User: The target is a Type VI secretion protein from Budviciaceae.

Target sequence: MTLSACAFMPPHVAMSSIELSVTDKANDGKPLNVDFVAVRSEKLVQKIEALTASQWFEQKQQILKENPGNLIVWPVKMLPGSQITVKDVPISGKPADSLILFAGYKSKGAHRLVLNDIRHPKLELRDDDVYLFDD

Starting antibody Fv, with heavy (HC) and light (LC) chains each numbered sequentially: VH: QVQLVQSGAEVKKPGSSVKVSCKASGGTFSDYGTHWVRQAPGQGLEWMGGIFLSIGMTDYNQRFKGRVTITADESTSTAYMELSSLRSEDTAVYYCARKWLIGGSLEEDDYWGQGTLVTVSS VL: DIVMTQTPLSLSVTPGQPASISCRSSQSPNSNGVVTFLHWYLQKPGQSPQLLIYFISKRASGVPDRFSGSGSGTDFTLKISRVEAEDVGVYYCMQDNGYRLTFGQGTKLEIK

A model of the two together, with the target as the first chain:
Amino acid sequence: MTLSACAFMPPHVAMSSIELSVTDKANDGKPLNVDFVAVRSEKLVQKIEALTASQWFEQKQQILKENPGNLIVWPVKMLPGSQITVKDVPISGKPADSLILFAGYKSKGAHRLVLNDIRHPKLELRDDDVYLFDD
Amino acid sequence: QVQLVQSGAEVKKPGSSVKVSCKASGGTFSDYGTHWVRQAPGQGLEWMGGIFLSIGMTDYNQRFKGRVTITADESTSTAYMELSSLRSEDTAVYYCARKWLIGGSLEEDDYWGQGTLVTVSS
Amino acid sequence: DIVMTQTPLSLSVTPGQPASISCRSSQSPNSNGVVTFLHWYLQKPGQSPQLLIYFISKRASGVPDRFSGSGSGTDFTLKISRVEAEDVGVYYCMQDNGYRLTFGQGTKLEIK
């Protein structure tokens, strides 16, 4: 965040809209859980950004319990072959030092994206991983 | 299996309030939104509002704004709907439903309670 | 506010004959660019609503293949190729626009 227009604003979720598309064969044809995680606290950001999606989904409930007030999770579930646009992202403007996406693929891989400062990401959930195209 | 069990039927006088509970068993309570939907006798389904704890959000149908309050207690996996200033037109069956925030009508993520009849009569 | 309009509101059908229910959303794709999740529910007498068709055309588990859903944009259709006695109830289309649910008025299906 630059200091010009936001000189008196704390860090926050910049994302206000998204486009999500999912290829027909994504995740072997199975639904995909996608968590958008808004994280406060620099120490917690370091921890969450080090996780794979598999680790995030496995540890999610314990992490939320241990860190009250420091995480906001926006869960999105997508079918292969679908596309959505969300114009009014509900976590937009919430306090956060980082916004992290975890895509719940069954295949190995981090399946994680850091979305800081991106207002209108275009996301493609392809066969085996998630890809970001800039706004 | 996720099950939603609602509190029992109630008879209320006009001008009073009712609070209906919806207890979830199974699943992760915070990953779902809990919605309240009512159905007056012989009428269709009407969405009243929902609570979405994971994003800290509660949203209401404007038709009920000011009279409906939706809350939840995560420790007991229970959601509540309170409707105040009851009128005879509020006689209905009140359903809770749990859905994922986006994509919430996938087969494995679409659960409904049994319904709670609230009768408002003088 | 989104309005979902179902037609017809009532059907009386001879067993074995087809039935078709239309659902129209007041929100066009051009008005806000949001892809709507559209679903169909069946409410049998005395029961809670049950998911029948999700994401326009996907049948829920246990739903016979005589049920099909189709549509795009603002116009959607539920078809029953051959109505059976167990199909009696009220059919609702429902639009899930993220956090808000909007139901059609319902279509009551009865057997002649």
């Amino acid at each position: 965040m630059t200091l010009s227009a936001c000189a008196f604003m704390p860090p926050h979720v910049a994302m206000s809209s998204i486009e999500l598309s999912v290829t027909d064969k994504a995740n072997d044809g199975k639904p995909l859980n996608v968590d958008f995680v808004a994280v406060r606290s620099e120490k917690l950001v370091q921890k969450i950004e080090a996780l794979t999606a598999s680790q995030w989904f496995e540890q999610k409930q314990q992490i939320l319990k241990e860190n009250p007030g420091n995480l906001i999770v926006w869960p999105v579930k997508m079918l292969p072959g679908s596309q959505i646009t969300v114009k009014d992202v509900p976590i937009s403007g919430k306090p956060a030092d980082s916004l992290i996406l975890f895509a719940g693929y069954k295949s190995k891989g981090a399946h994680r994206l850091v979305l800081n400062d991106i207002r209108h990401p275009k996301l493609e959930l392809r066969d085996d991983d998630v890809y970001l195209f800039d706004d | 299996q996720v099950q939603l069990v609602q509190s029992g039927a109630e008879v209320k006088k006009p001008g009073s309030s009712v609070k209906v509970s919806c207890k979830a068993s199974g699943g992760t309570f915070s990953d779902y939104g809990t919605h309240w939907v009512r159905q007056a006798p012989g009428q269709g389904l009407e969405w009243m509002g929902g609570i979405f704890l994971s994003i800290g959000m509660t949203d209401y149908n404007q038709r009920f704004k000011g009279r409906v309050t939706i809350t939840a207690d995560e420790s007991t996996s229970t959601a509540y709907m309170e409707l105040s200033s009851l009128r005879s037109e509020d006689t209905a069956v009140y359903y809770c439903a749990r859905k994922w925030l986006i994509g919430g009508s996938l087969e494995e993520d679409d659960y409904w309670g049994q319904g709670t009849l609230v009768t408002v009569s003088s | 506010d989104i309005v979902m309009t179902q037609t017809p509101l009532s059907l009386s059908v001879t067993p074995g004959q087809p039935a078709s229910i239309s659902c129209r959303s007041s929100q066009s794709p051009n008005s806000n660019g949001v892809v709507t999740f559209l679903h169909w529910y069946l409410q049998k007498p005395g029961q809670s609503p049950q998911l029948l068709i999700y994401f326009i055309s996907k049948r829920a588990s246990g739903v016979p293949d005589r049920f099909s859903g189709s549509g795009s944009g603002t116009d959607f259709t539920l078809k029953i190729s051959r109505v059976e006695a167990e199909d009696v109830g009220v059919y609702y289309c429902m639009q899930d626009n993220g956090y808000r649910l909007t139901f059609g008025q319902g279509t009551k299906l009865e057997i002649k």

Advisor: All structures and outcomes here come from a structure prediction model, not from measurements.

User: What happens with HC Ile102 to Met, Gly103 to Ser and Ser105 to Gly, plus LC Ser31 to Tyr?

Advisor: Computed binding goes up, making this the best design so far. HC Met102 keeps isoleucine's contacts and also reaches target Ile84 and Val86. HC Gly104 gains backbone hydrogen bonds to target Lys77, Leu79 and Ser82, suggesting a better-seated loop, though no single edit can take credit.

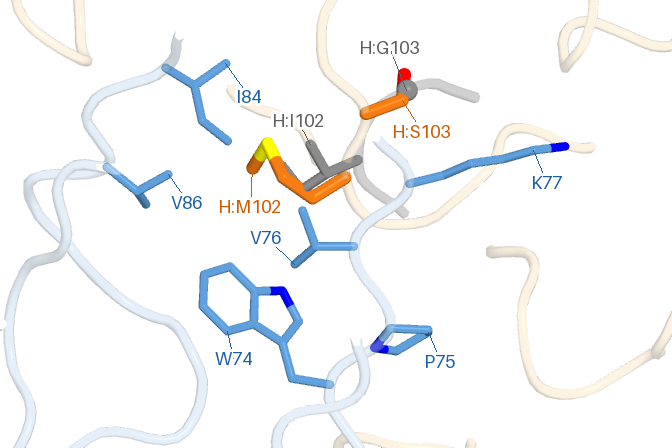
HC Ile102 to Met and Gly103 to Ser near target Trp74, Lys77 and Ile84, with old side chains gray, new ones orange and target residues blue. The close-ups each come from a single predicted structure, whose polar contacts are dashed; the text follows the consensus of the predictions, so the two can differ.

User: Building on that, what about HC Gly105 to Val and Leu106 to Ile, with LC Gly33 to Tyr and Val34 to Leu?

Advisor: The modelled interface deteriorates. HC Ile106 loses leucine's packing against target Pro31, Lys77 and Leu79. HC Val105 gains a backbone hydrogen bond, but HC Met102 and Gly104 lose some. Branching near the backbone may distort the loop.

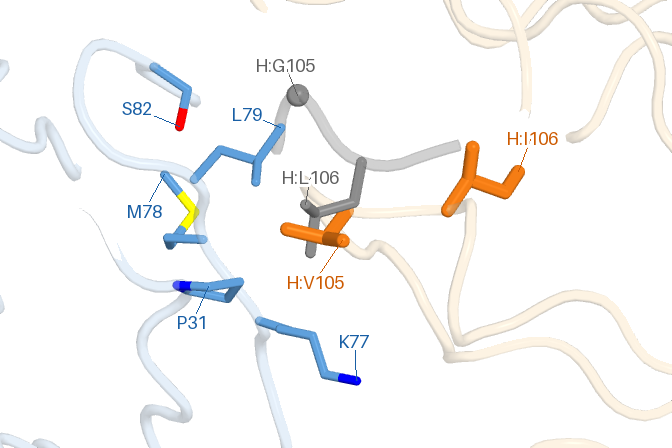
HC Leu106 to Ile and Gly105 to Val near target Pro31, Lys77 and Leu79.

User: And LC Asn32 to Trp?

Advisor: This is predicted to diminish binding. Asparagine only grazes the target, whereas tryptophan gains a backbone bond to target Thr85 and rests against Val86. HC Ser103 loses contact with target Lys77, but the contacts don't clearly explain the decline.

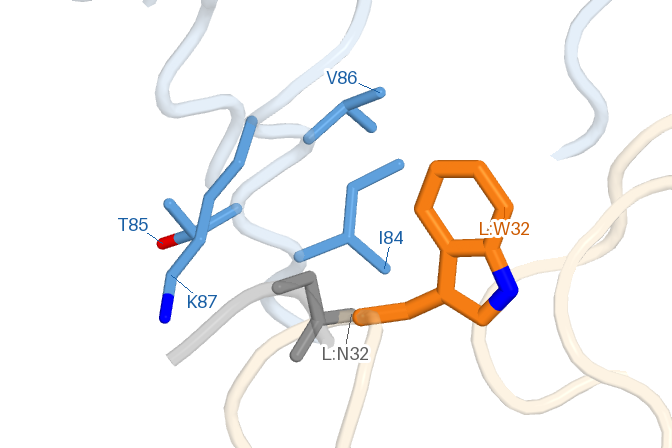
LC Asn32 to Trp beside target Thr85 and Val86.

User: HC Trp100 to Ala with LC Tyr31 to His?

Advisor: Computed binding goes down sharply. Alanine loses tryptophan's packing against target Asn33, Pro75 and Lys77, and its hydrogen bond to the Pro75 backbone. That probably matters more than LC Tyr31's glancing contact.

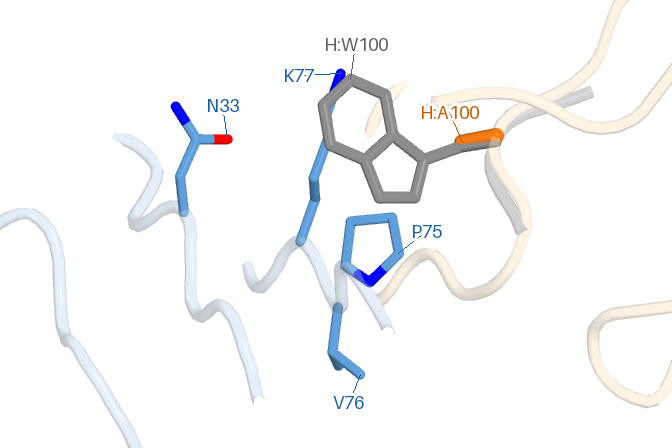
HC Trp100 to Ala near target Asn33, Pro75 and Lys77.

User: LC Tyr31 to Glu alone?

Advisor: Predicted binding holds level, so tyrosine stays. It only brushes target Lys87, and glutamate finds no lasting partner, suggesting this position contributes little.

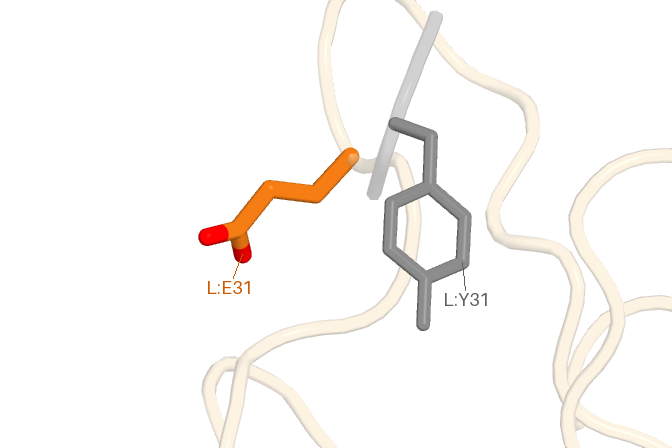
LC Tyr31 to Glu, with the old binder overlaid on the new pose and no target residue close enough to draw.

User: What does HC Gly104 to Ile do?

Advisor: It is predicted to boost binding and is carried forward. The backbone bonds to target Lys77 and Leu79 persist, the one to Ser82 goes, and the new side chain nestles against Met78 and Ile84. It probably covers hydrophobic surface that glycine leaves bare.

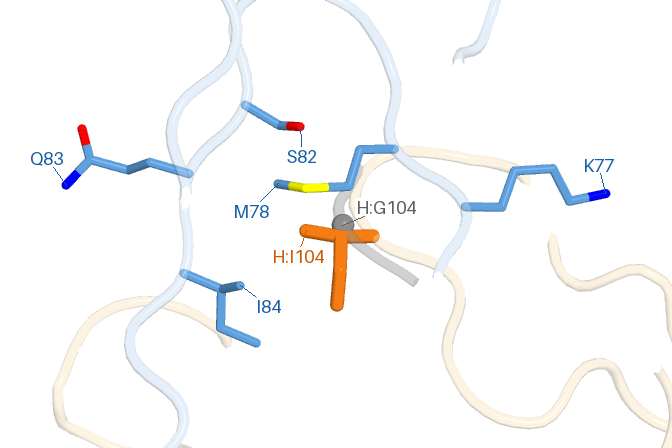
HC Gly104 to Ile beside target Met78 and Ile84.

User: HC Trp100 to Phe, Met102 to Ala and Ile104 to Ala, with LC Tyr31 to Gly?

Advisor: This mutant is predicted to bind far more weakly. Phenylalanine cannot donate tryptophan's hydrogen bond to target Pro75, and the alanines give up target Trp74, Ile84, Val86 and the backbone bond to Leu79. Shrinking these side chains together likely hollows out the interface.

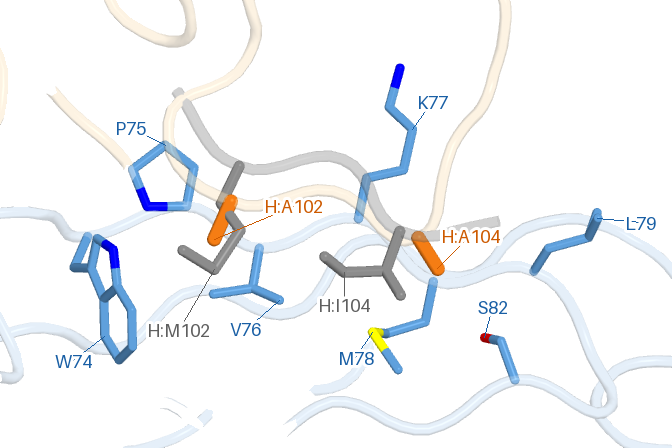
HC Ile104 to Ala and Met102 to Ala near target Trp74, Val76 and Met78.

User: HC Ser54 to Leu, Met102 to Glu and Asp109 to Glu, with LC Tyr31 to Gly?

Advisor: Computed binding goes down. HC Leu54 trades serine's side-chain hydrogen bond to target Val73 for packing against Leu64 and Pro75, while HC Glu109 preserves the salt bridge to target Lys77. HC Glu102 loses target Val86 and puts charge against hydrophobic Trp74 and Val76, a plausible cost.

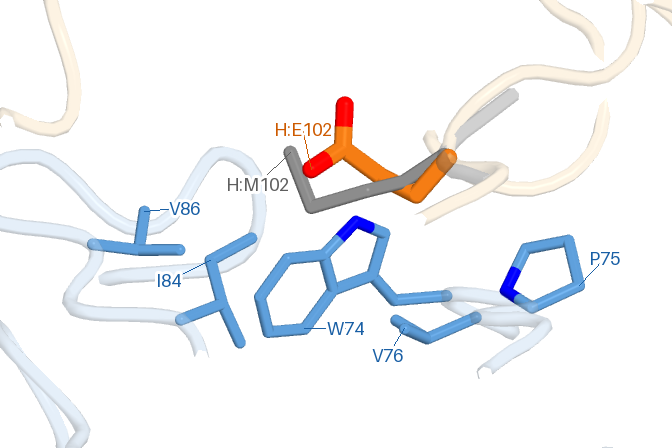
HC Met102 to Glu near target Trp74, Val76 and Val86.

User: HC Asp31 to Lys and Leu106 to Val?

Advisor: The modelled interface deteriorates markedly. HC Val106 retains leucine's partners, but reversing the charge at HC position 31 removes the salt bridge to target Lys60. HC Asp109's salt bridge and HC Trp100's hydrogen bond also disappear, so lost polar contacts may be responsible.

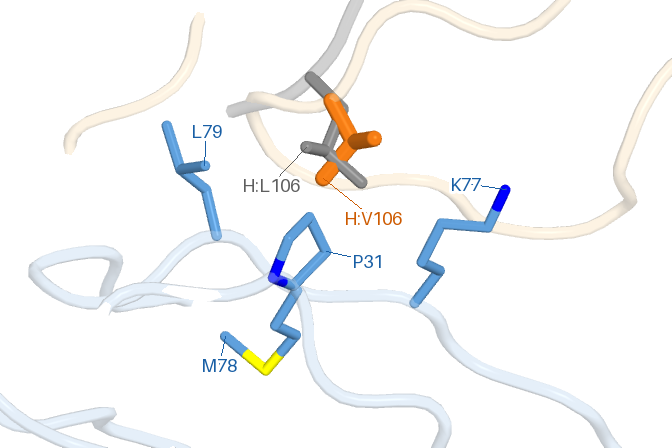
HC Leu106 to Val near target Pro31, Lys77 and Leu79.

User: HC Ser30 to Asn and Met102 to Phe, with LC Tyr31 to Gly and Val34 to Met?

Advisor: Computed binding is about the same, and none is kept. HC Phe102 still meets target Trp74, Val76 and Val86, and LC Met34 still meets target Gln83. Both sites seem to accept another hydrophobic residue.

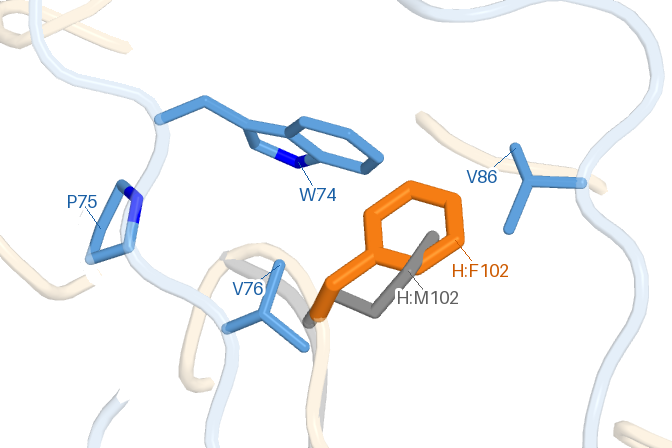
HC Met102 to Phe near target Trp74, Val76 and Val86.

User: HC Gly56 to Glu with LC Lys58 to Asn?

Advisor: The modelled interface improves, and both edits join the best design so far. Where glycine only skims target Lys94, glutamate forms a salt bridge with Arg40 and lies against Ile72. LC position 58 has no stable target contact either way, so the HC edit is the likelier cause.

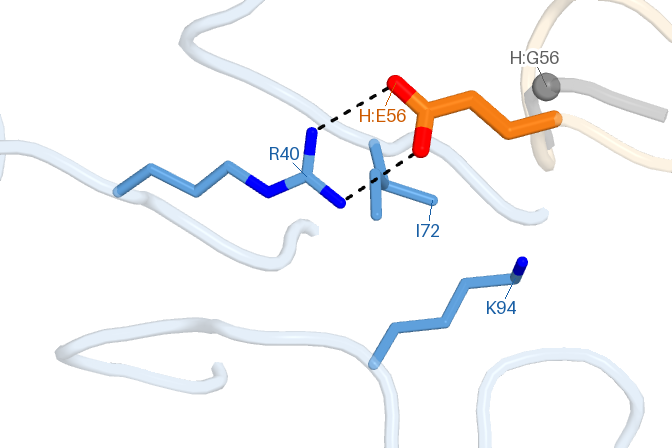
HC Gly56 to Glu near target Arg40, Ile72 and Lys94.

User: HC Ile104 to Leu with LC Asn32 to Phe?

Advisor: The pair is predicted to diminish binding. Leucine keeps isoleucine's contacts and adds target Val76. However, LC Phe32 exchanges target Thr85 for Val86, and LC Phe37 loses target Ile84. As with tryptophan, an aromatic ring may fit poorly at LC position 32.

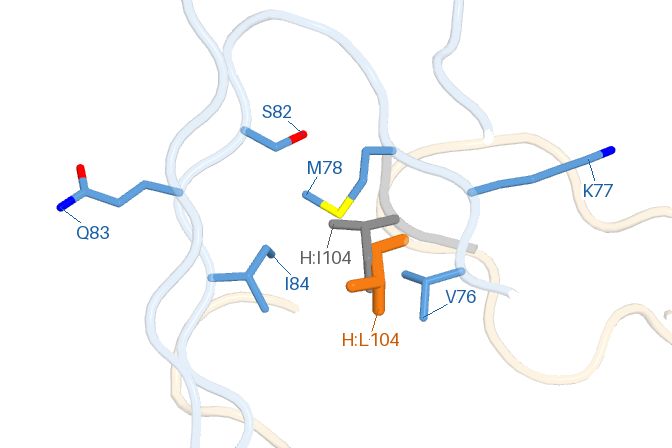
HC Ile104 to Leu near target Val76, Met78 and Ile84.

User: What about HC Glu56 to Arg?

Advisor: Predicted binding is essentially unchanged, so glutamate stays. Arginine puts a like charge near target Arg40, but keeps Ile72 and hydrogen-bonds to the backbones of Gly69 and Leu71. These bonds may offset the lost salt bridge.

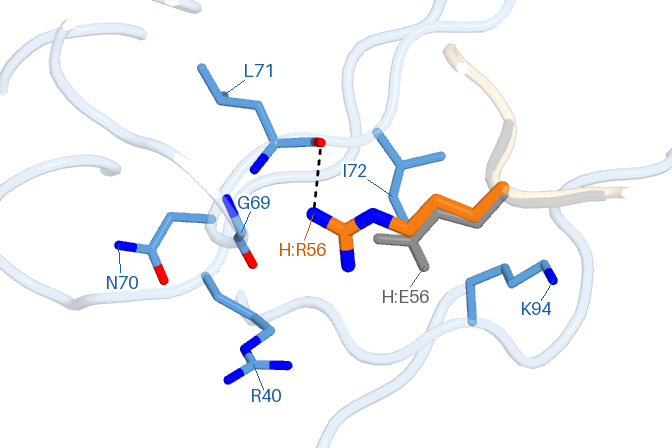
HC Glu56 to Arg near target Arg40, Gly69, Leu71 and Ile72.

User: LC Asn32 to Leu?

Advisor: Computed binding holds steady, and asparagine remains. Its packing against target Thr85 gives way to faint contact with Ile84 and Thr85, so that packing seems dispensable.

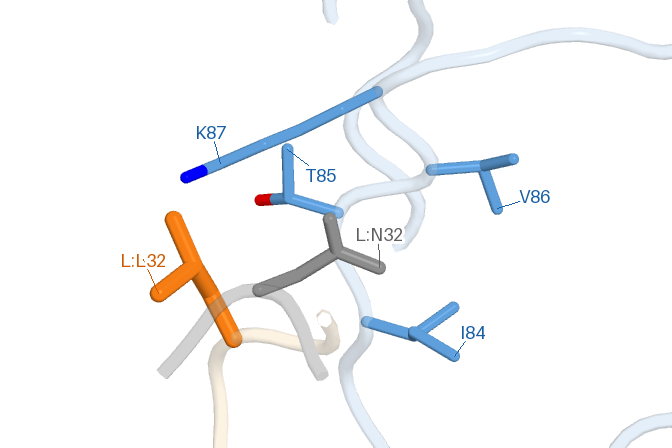
LC Asn32 to Leu beside target Ile84 and Thr85.

User: HC Ser30 to Ile, Ser54 to Gly and Gly105 to Glu, with LC Asn32 to Ser?

Advisor: This mutant is predicted to bind more weakly. HC Ile30 and Glu105 settle against target Leu64 and Leu79 respectively, and LC Ser32 gains a backbone bond to target Thr85. HC Gly54, however, loses serine's packing and side-chain hydrogen bond with target Val73, which may outweigh those gains.

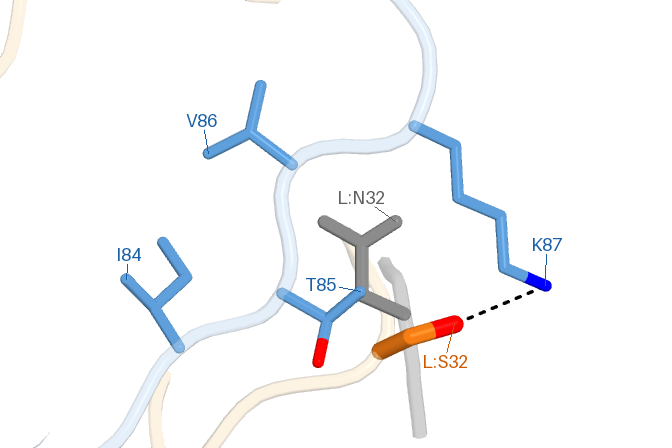
LC Asn32 to Ser beside target Thr85 and Val86.

User: HC Ile104 to Glu and Gly105 to Phe?

Advisor: Computed binding goes down steeply. Glutamate hydrogen-bonds to target Leu79 and Ser82, but loses the backbone pairing with Leu79 and brings charge against Met78 and Ile84. Phenylalanine meets target Pro31 and Leu79, while HC Leu106 loses target Pro31 and Lys77. Buried charge and crowding could both contribute.

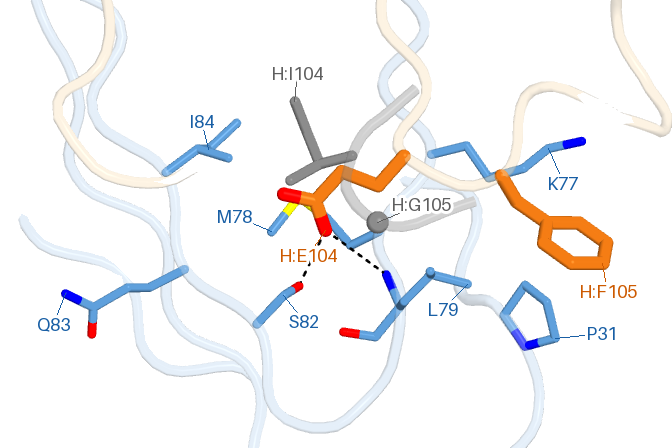
HC Ile104 to Glu and Gly105 to Phe near target Pro31, Met78, Leu79 and Ile84.

User: HC Leu106 to Met?

Advisor: The modelled interface is comparable, and leucine stays. Methionine loses target Met78 but still covers Pro31, Lys77 and Leu79, which apparently suffices.

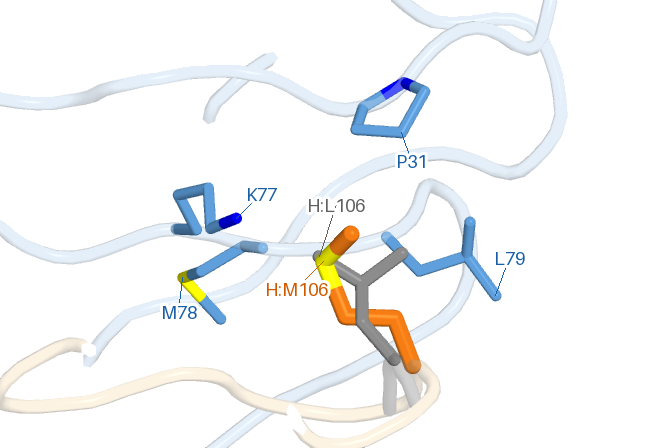
HC Leu106 to Met near target Pro31, Lys77, Met78 and Leu79.

User: Which design is best overall?

Advisor: It carries HC Gly56 to Glu, Ile102 to Met, Gly103 to Ser, Gly104 to Ile and Ser105 to Gly, with LC Ser31 to Tyr and Lys58 to Asn. It is predicted to bind far more tightly than the start, with a confidently modelled interface.

Final sequence: VH: QVQLVQSGAEVKKPGSSVKVSCKASGGTFSDYGTHWVRQAPGQGLEWMGGIFLSIEMTDYNQRFKGRVTITADESTSTAYMELSSLRSEDTAVYYCARKWLMSIGLEEDDYWGQGTLVTVSS VL: DIVMTQTPLSLSVTPGQPASISCRSSQSPNYNGVVTFLHWYLQKPGQSPQLLIYFISNRASGVPDRFSGSGSGTDFTLKISRVEAEDVGVYYCMQDNGYRLTFGQGTKLEIK

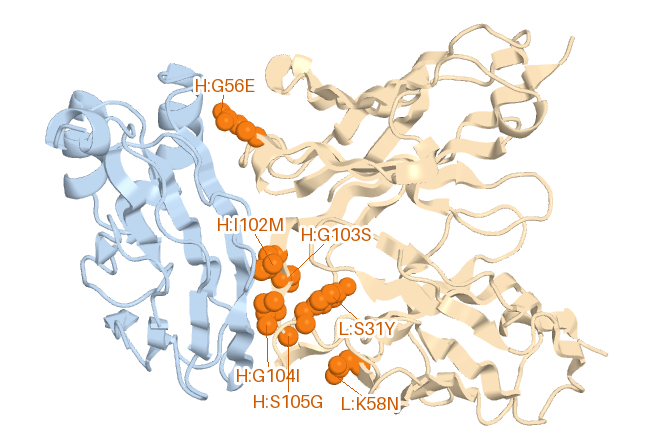
The final complex, with the target pale blue, the binder pale orange and changed side chains as orange spheres.

User: What does this target want from a binder?

Advisor: The predictions favor a third HC binding loop that pairs its backbone with target Lys77 and Leu79 while covering the surrounding hydrophobic surface. That means tryptophan at HC position 100, methionine or phenylalanine at 102, isoleucine at 104, and leucine or methionine at 106. Of the gains, only HC Ile104's is isolated by a single edit.

Around that core, they favor HC Asp31 facing target Lys60, HC Ser54 bonding to target Val73, and glutamate or arginine at HC position 56 against target Ile72.

Judging mostly from combined edits, they disfavor shrinking the core side chains, putting negative charge at HC position 102 or 104, reversing HC Asp31's charge, replacing HC Gly105 with something bulky, and placing an aromatic ring at LC position 32.